# Substitutions in a minibinder against a PRC-barrel domain-containing protein

The target is a PRC-barrel domain-containing protein from a Thermoproteota archaeon.

Target sequence: MVDDRISISKVVGLRVSDIYGMYVLTSDGENVGEVLDVLIDINSWILMKLILKPSPKVAKEFGLKKRFRGVKPIEIGVDVVKSVQDVIMLSVSSNEFRRMLKRQFLGETS

Starting binder sequence: SSSGKLTAGETFAKNIVLLVMEEILRRLIKEFRREVAKGNDEKAAELAAEINKLYDKYQEIQRELKESQ

Co-folded model of the target and the binder:
């Protein structure tokens, strides 16, 4: 029951307007998704993960689209964030991003 | 690790945490005002303590960001 981390989508009534829906681009400019949520440890107040709604292309490639349940979200660490302006730019290319996801779904991260 | 040096990802993460804390603080302050208006002094005092604790942590993170600029 007790969870030391919170999901922004689970904090009812809060507006995280500038964060929700920010597009996430690889270093070579591919839109790989948008911010759906963040995962914060409420004991340390450290952001653990960004939760993304994958782009349709990425979702299709990794079988993330569930016909009646929407799209399975993906997680990334902030260590791959290169810059943040109107969009979040990652330090990894489209190919590197896919290798990260492949490892994520095999239970291994890099 | 490096003193006074944050990566772009770390800076982004702390800014997100501050935004989330701001949203939580707004909600707690709104609840506090409601309990004061109702005359529920014990509940209002509990909320004030929670607000102060969260605000202290908020200010700590805010200082960390300023020092990294």
């Amino acid at each position: 029951m007790v969870d030391d981390r919170i999901s922004i989508s689970k904090v009812v009534g809060l507006r995280v307007s500038d964060i929700y829906g920010m597009y996430v681009l690889t270093s070579d400019g591919e839109n790989v998704g948008e911010v759906l949520d963040v995962l914060i440890d409420i004991n340390s107040w450290i952001l653990m993960k960004l939760i993304l709604k994958p782009s349709p292309k990425v979702a299709k490639e990794f079988g993330l689209k569930k016909r009646f349940r929407g799209v399975k979200p993906i997680e990334i660490g902030v260590d791959v964030v290169k810059s943040v302006q109107d969009v979040i730019m990652l330090s990894v290319s489209s190919n590197e991003f896919r290798r990260m996801l492949k490892r994520q779904f095999l239970g291994e991260t890099s | 690790s490096s003193s006074g040096k944050l990566t772009a990802g770390e800076t982004f993460a702390k800014n997100i945490v501050l935004l989330v804390m701001e949203e939580i603080l707004r909600r707690l302050i709104k609840e506090f005002r409601r309990e004061v208006a109702k005359g529920n002094d014990e509940k209002a005092a509990e909320l004030a303590a929670e607000i102060n604790k969260l605000y202290d942590k908020y200010q700590e993170i805010q200082r960390e960001l300023k020092e990294s600029q």

All structures and outcomes here are computed predictions, and none has been tested by experiment.

## F12Y+A13I

Basically, F12Y+A13I pushes predicted binding sharply downward. In the starting binder, our working design, F12 on helix 1 lies against target L50, V81, V84 and I88, while A13 meets target L47 and V78. The mutant cannot be placed reliably on the target. A hydroxyl may be unwelcome in this nonpolar patch, or isoleucine may be too large for alanine's space.

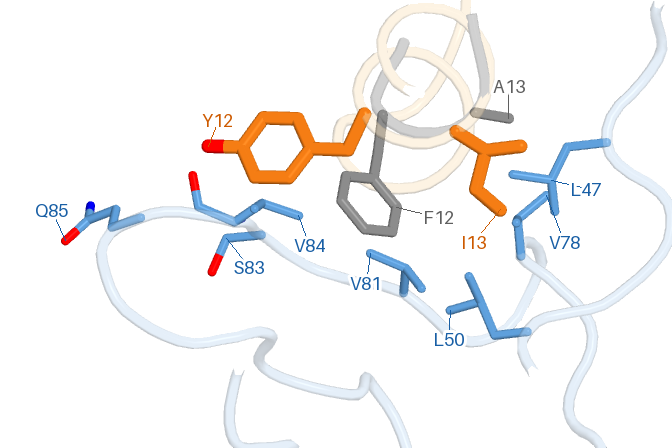
F12Y+A13I laid onto the earlier pose, with old side chains gray, new ones orange, and target residues including L47, L50 and V84 blue. The close-ups each come from a single predicted structure, whose polar contacts are dashed; some don't hold up in repeat predictions, and the text doesn't count them.

## L19F+E23R+L54S+K57L

Following L19F+E23R+L54S+K57L, the binder is predicted to bind far more weakly. In the working design, L19 contacts target I19, E23 grazes target V16, and L54 and K57 on helix 2 both rest against target W45. No dependable binding arrangement emerges for the mutant. Serine at 54 plausibly removes nonpolar cover from the tryptophan, although any of the four substitutions could contribute.

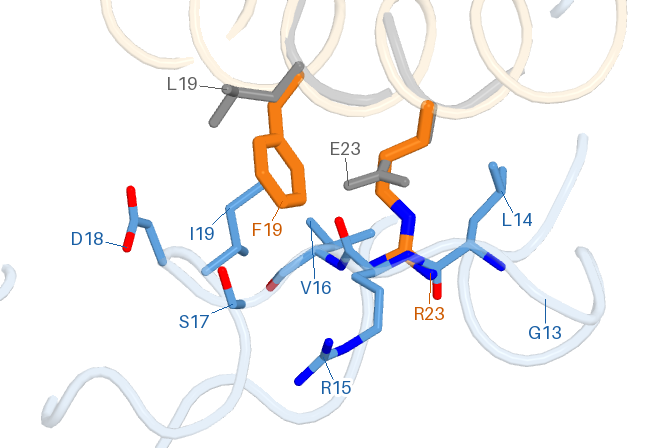
L19F and E23R laid onto the earlier pose, near target V16, D18 and I19.

## G9K+E23Q

The predicted effect of G9K+E23Q on binding is unfavorable. Binder G9 only brushes target V78 and V81, whereas K9 lies against target D79 and V81 and hydrogen-bonds to the D79 backbone. Binder Q23 also makes fuller contact with target V16. However, the binder shifts, and its A13 loses target V78. The added contacts may not repay the disturbance to a close nonpolar fit.

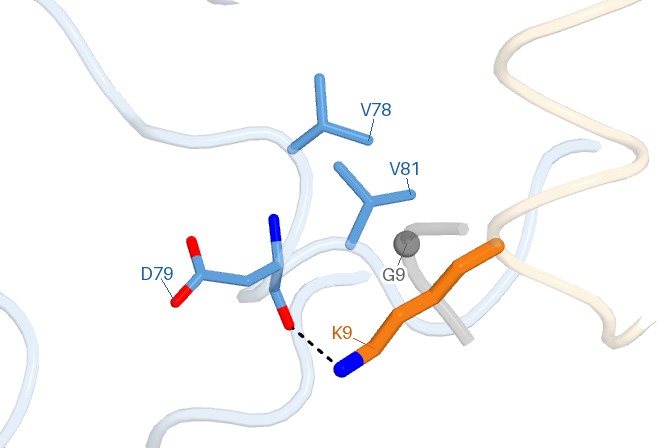
G9K beside target V78, D79 and V81.

## A8I+L19K+M21N+I24F

In this model, A8I+L19K+M21N+I24F appears to leave the binder worse at binding the target. Binder I8 settles against target K82 and S83, and F24 reaches target V11 as well as W45. Binder N21 still contacts that tryptophan, now joined by V20. Binder K19 trades leucine's contact with target I19 for a salt bridge to D18. These gains do not explain the decline, but making positions 19 and 21 polar may be costly, since polar groups must shed water to enter an interface.

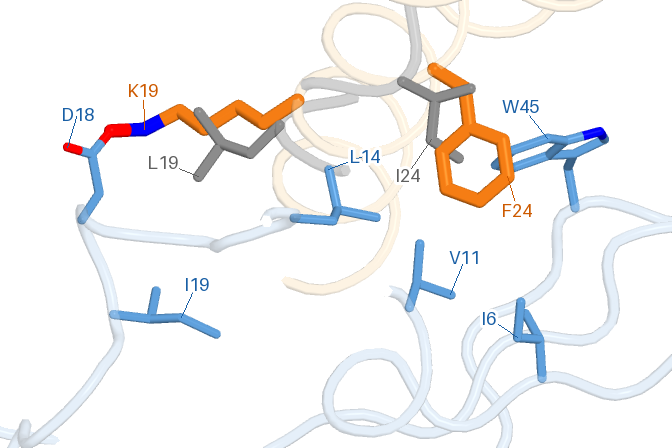
I24F and L19K with target V11, D18, I19 and W45.

## F12V+E23Q+R27G+L54V

The binder with F12V+E23Q+R27G+L54V is predicted to underperform the working design, and it docks differently. Binder V12 keeps target V81 and adds K82, but gives up L50, V84 and I88. Binder V54 no longer reaches target W45. Binder Q23 hydrogen-bonds to the backbone of target S17 and contacts D18 and Y20, while position 27 stays unengaged. Valine may be too short at both nonpolar sites, and glycine may loosen helix 1.

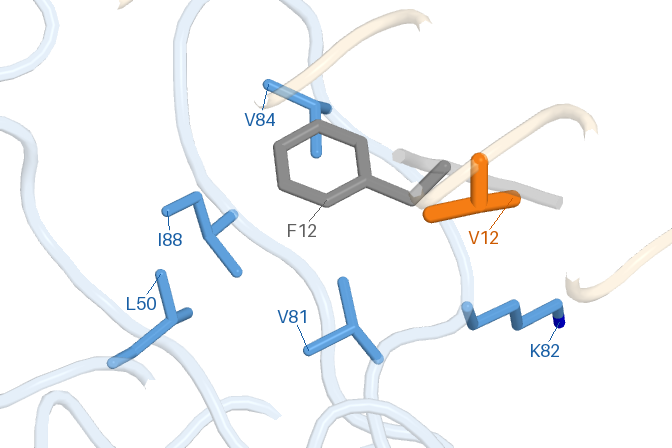
F12V with target L50, V81, K82, V84 and I88.

## G9Q+L54F

Basically, G9Q+L54F pushes computed binding steeply downward. Binder G9 normally skims target V78 and V81, and L54 contacts target W45. The mutant's placement is too uncertain to assign new contacts. Both substitutions add bulk, so crowding is a reasonable guess, consistent with the earlier mutant containing G9K. The starting binder remains the working design.

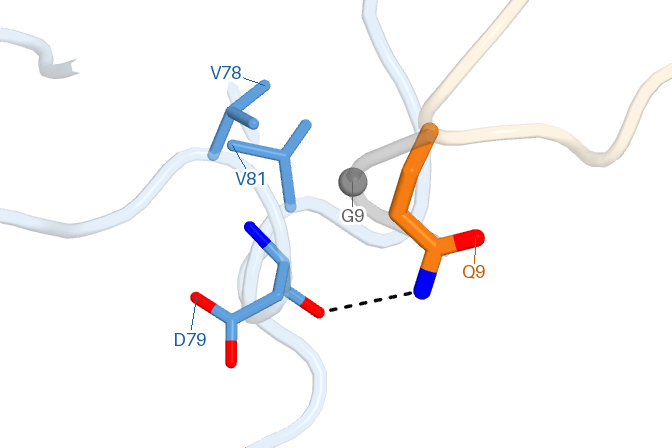
G9Q near target V78, D79 and V81.

## E23P+Y55Q

Following E23P+Y55Q, the binder is predicted to bind more strongly, and both substitutions enter the working design. Neither new residue holds a lasting contact with the target. Before, binder E23 only grazed target V16, and Y55 was unengaged.

The binder shifts, however, and its N15 gains target V12. In this arrangement, binder L19 lies against target S9, L14, R15 and V16. Proline lacks a backbone amide hydrogen and can bend a helix, so it may reposition helix 1, but its effect cannot be separated from that of Y55Q.

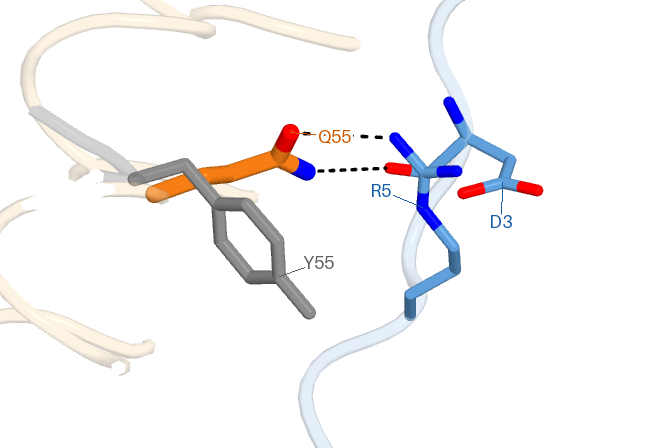
Y55Q near target D3 and R5, with the old binder laid onto the new pose.

## I24V+Y58R

For I24V+Y58R, the modelled effect on binding is unfavorable. Binder V24 contacts target W45 more fully than I24 does in the current working design. However, R58 loses the tyrosine's contact with target I8, and binder N15 comes away from target V12. Those losses near the target's N-terminus probably outweigh the gain at the tryptophan.

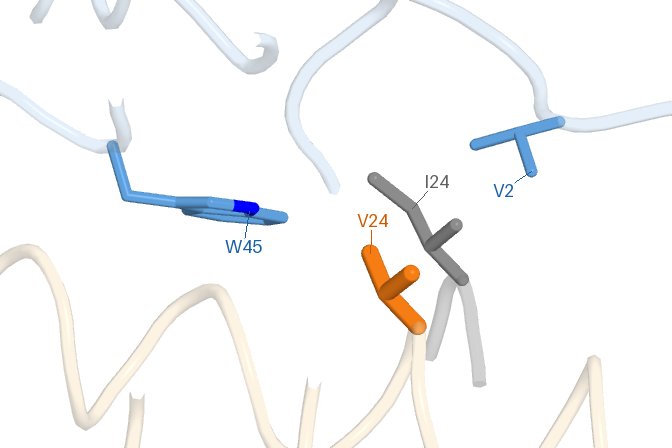
I24V with target V2 and W45.

## V17A+M21Y

In this model, V17A+M21Y appears to leave the binder much worse at binding, with no trustworthy position on the target. Binder V17 normally sits among target I40, W45 and L47, and M21 also contacts W45. Alanine could leave a hole in this hydrophobic cluster, while a rigid tyrosine ring may fit against the tryptophan less easily than flexible methionine.

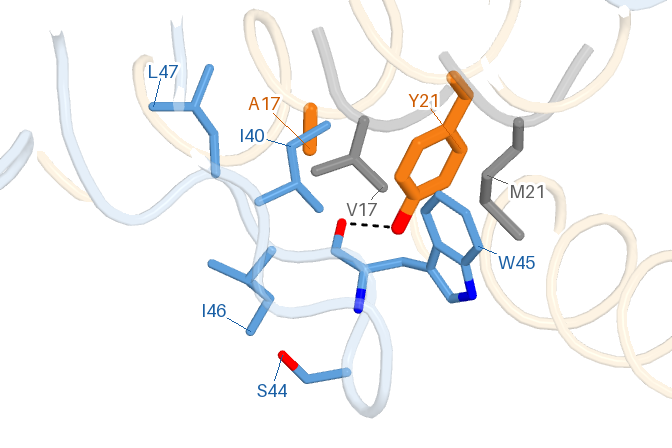
V17A+M21Y with target I40, W45 and L47.

## A8E+L19W

The binder with A8E+L19W is expected to fall far short of the working design. Binder E8, like alanine, makes only glancing contact with target V81, K82 and S83. Binder W19 keeps target L14 and V16 and adds I19, but loses S9 and R15 as the binder moves. The large indole may displace the helix, though a cost from the new charge at position 8 is also possible.

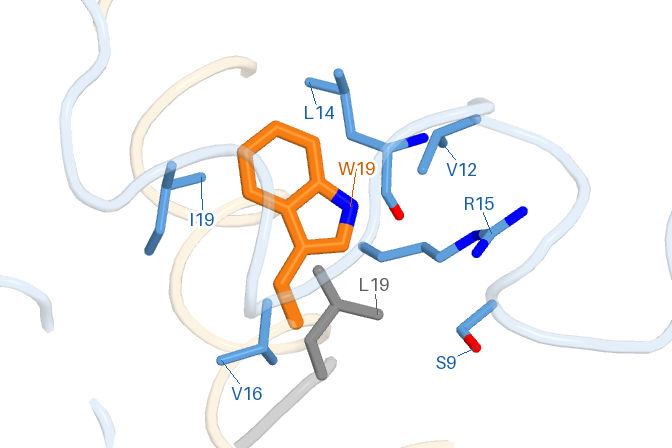
L19W among target S9, L14, R15, V16 and I19.

## F12L+N15K+L25I+A48D

Basically, F12L+N15K+L25I+A48D pushes predicted binding upward, and all four substitutions join the working design. Binder K15 keeps target V12 and adds L14, plausibly because lysine's long hydrocarbon stem suits these nonpolar residues better than asparagine does. Binder L12 retains target V84 but loses L50 and I88, and binder Y58 loses target I8. Positions 25 and 48 have no persistent target contact before or after. The contacts explain the gain only partly, and no single substitution can take the credit.

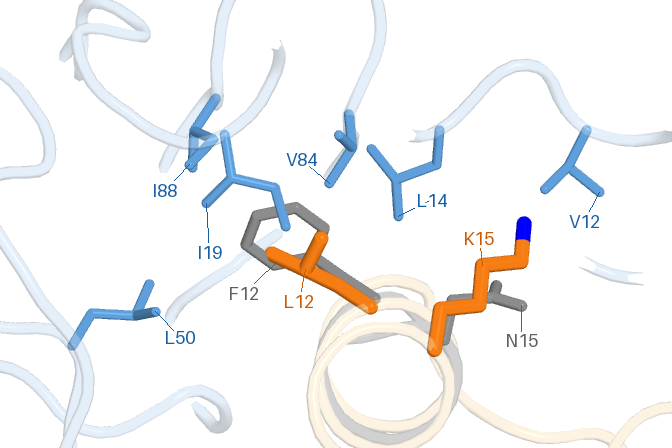
F12L and N15K with target V12, L14, L50, V84 and I88.

## Y58D+Q62H

Following Y58D+Q62H, the binder is expected to bind more weakly. Binder position 58 just brushes target I6 with either side chain, and H62 gains a contact with target K10 that glutamine lacks. These contacts do not account for the loss. One possibility is that aspartate, a poor helix former, unsettles helix 2.

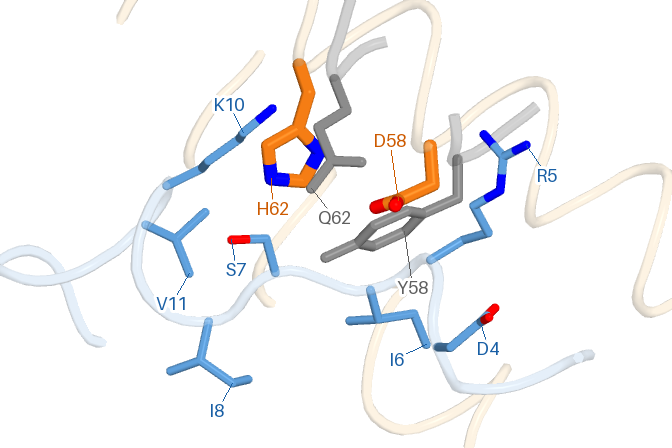
Q62H and Y58D near target I6, I8 and K10.

## K15Y+R26Y+K57V+L65M

The computed effect of K15Y+R26Y+K57V+L65M on binding is unfavorable. Each position keeps its partners: binder Y15 meets target V12 and L14, Y26 grazes target I6, V57 contacts target W45, and M65 remains unengaged. The contacts therefore offer no explanation. Lysine's flexibility and charge may matter at 15 or 57, or beta-branched valine may suit the helix poorly.

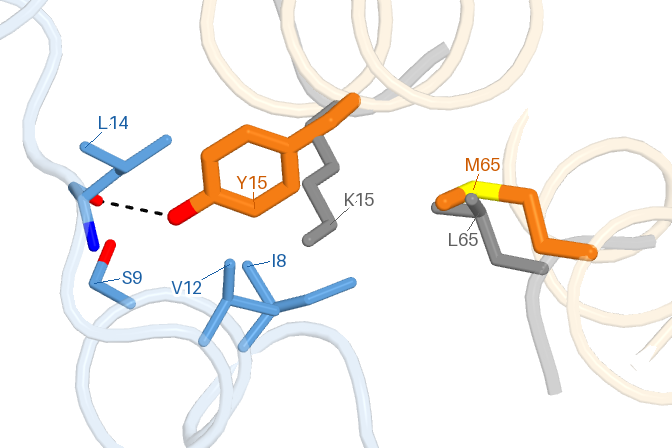
K15Y and L65M with target I8, S9, V12 and L14.

## L19Q+K66F

In this model, L19Q+K66F appears to leave binding about the same, and the working design is unchanged. Binder L19 lies against target L14, R15 and V16. Q19 still rests on the last two and hydrogen-bonds to the backbone of target L14 and V16. Binder I16 gains target V16, while position 66 has no stable partner either way. The hydrogen bonds may roughly repay the cost of replacing a nonpolar side chain with an amide of similar size.

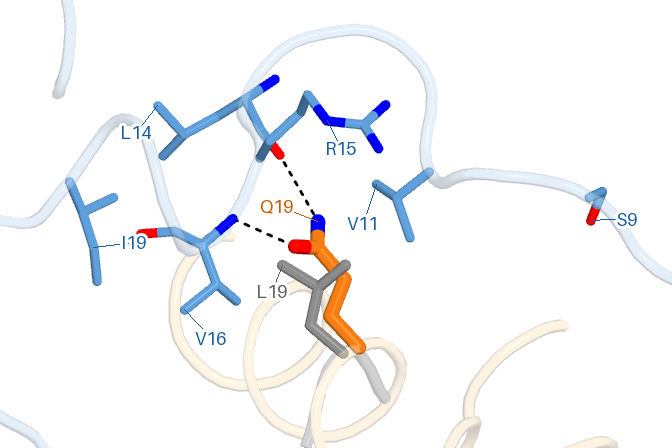
L19Q beside target L14, R15 and V16.

## L19Y+R26W

The binder with L19Y+R26W underperforms the working design in predicted binding. Binder W26 makes fuller contact with target I6 than arginine does, but Y19 keeps only target V16, losing L14 and R15. Phenylalanine, tryptophan and tyrosine at 19 have now all appeared in poorer mutants. This suggests that rings fit the site badly, although each came with other substitutions.

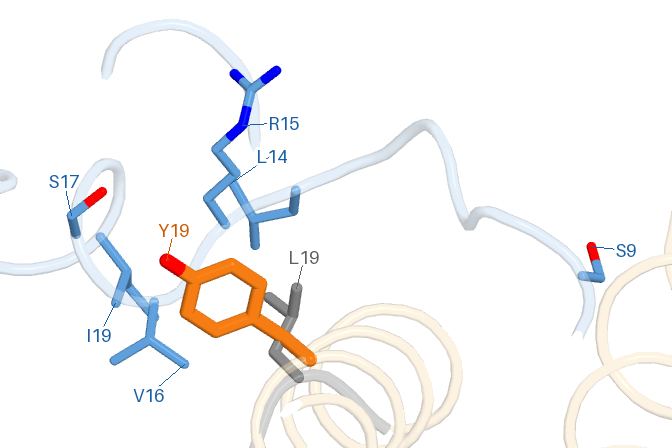
L19Y near target L14, R15 and V16.

## L19P+M21L

Basically, L19P+M21L pushes modelled binding far downward. Binder P19 merely skims target G13 and L14, giving up leucine's fit along L14, R15 and V16. Binder L21 keeps target W45, but the binder shifts and its V17 loses that tryptophan. New contacts, from binder L12 to target I19 and L50 and from binder K15 to target G13, apparently do not compensate. Proline here may distort the main binding segment, and it replaces a well-engaged side chain, whereas at 23 it replaced a marginal one.

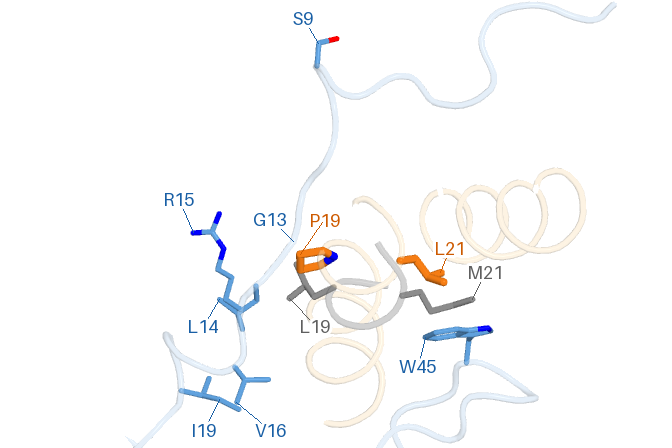
L19P+M21L with target G13, L14, R15, V16 and W45.

## The design with F12L+N15K+E23P+L25I+A48D+Y55Q

The best design combines E23P+Y55Q with F12L+N15K+L25I+A48D. It is predicted to bind far better than the starting binder, and its interface is modelled with confidence.

Final binder sequence: SSSGKLTAGETLAKKIVLLVMEPIIRRLIKEFRREVAKGNDEKAAELDAEINKLQDKYQEIQRELKESQ

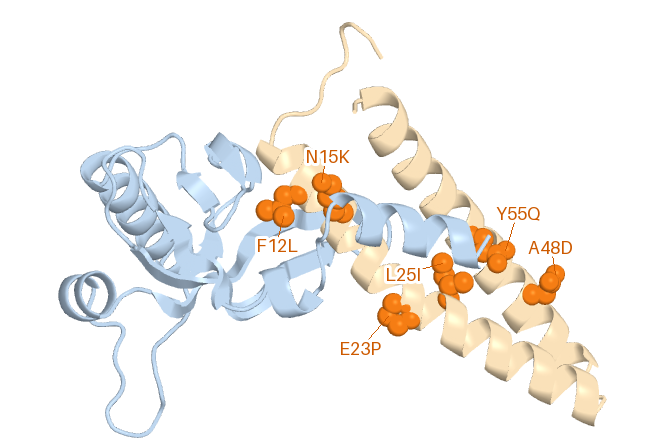
The whole final complex, with the target pale blue, the binder pale orange, and side chains that differ from the start as orange spheres.

## What this target wants from a binder

The predictions favor a largely aliphatic face on helix 1. Binder I16 meets target I19, V38 and L47, binder V17 meets target I40, W45 and L47, and binder V20 also covers I40. Binder M21, I24, L54 and K57 gather around target W45, which appears to prefer nonpolar side chains or a long lysine stem. Toward the start of helix 1, the favored residues are small at 9 and 13, near target V78, with leucine at 12 against target V84.

Along the target stretch from V12 to V16, the predictions favor a long, flexible lysine at binder position 15 and a medium-sized residue at 19, either leucine or perhaps glutamine bonding to the backbone. Binder P23 and Q55 are favored as a pair, probably through their effect on how the binder sits.

The predictions argue against rings or proline at 19, added bulk at 9 or 13, and smaller or more polar residues at 17, 21 and 54. Each of these lessons is inferred from mutants with several substitutions. Extra contacts, even a hydrogen bond or salt bridge, often accompany weaker predicted binding, so weigh each against the nonpolar fit it disturbs.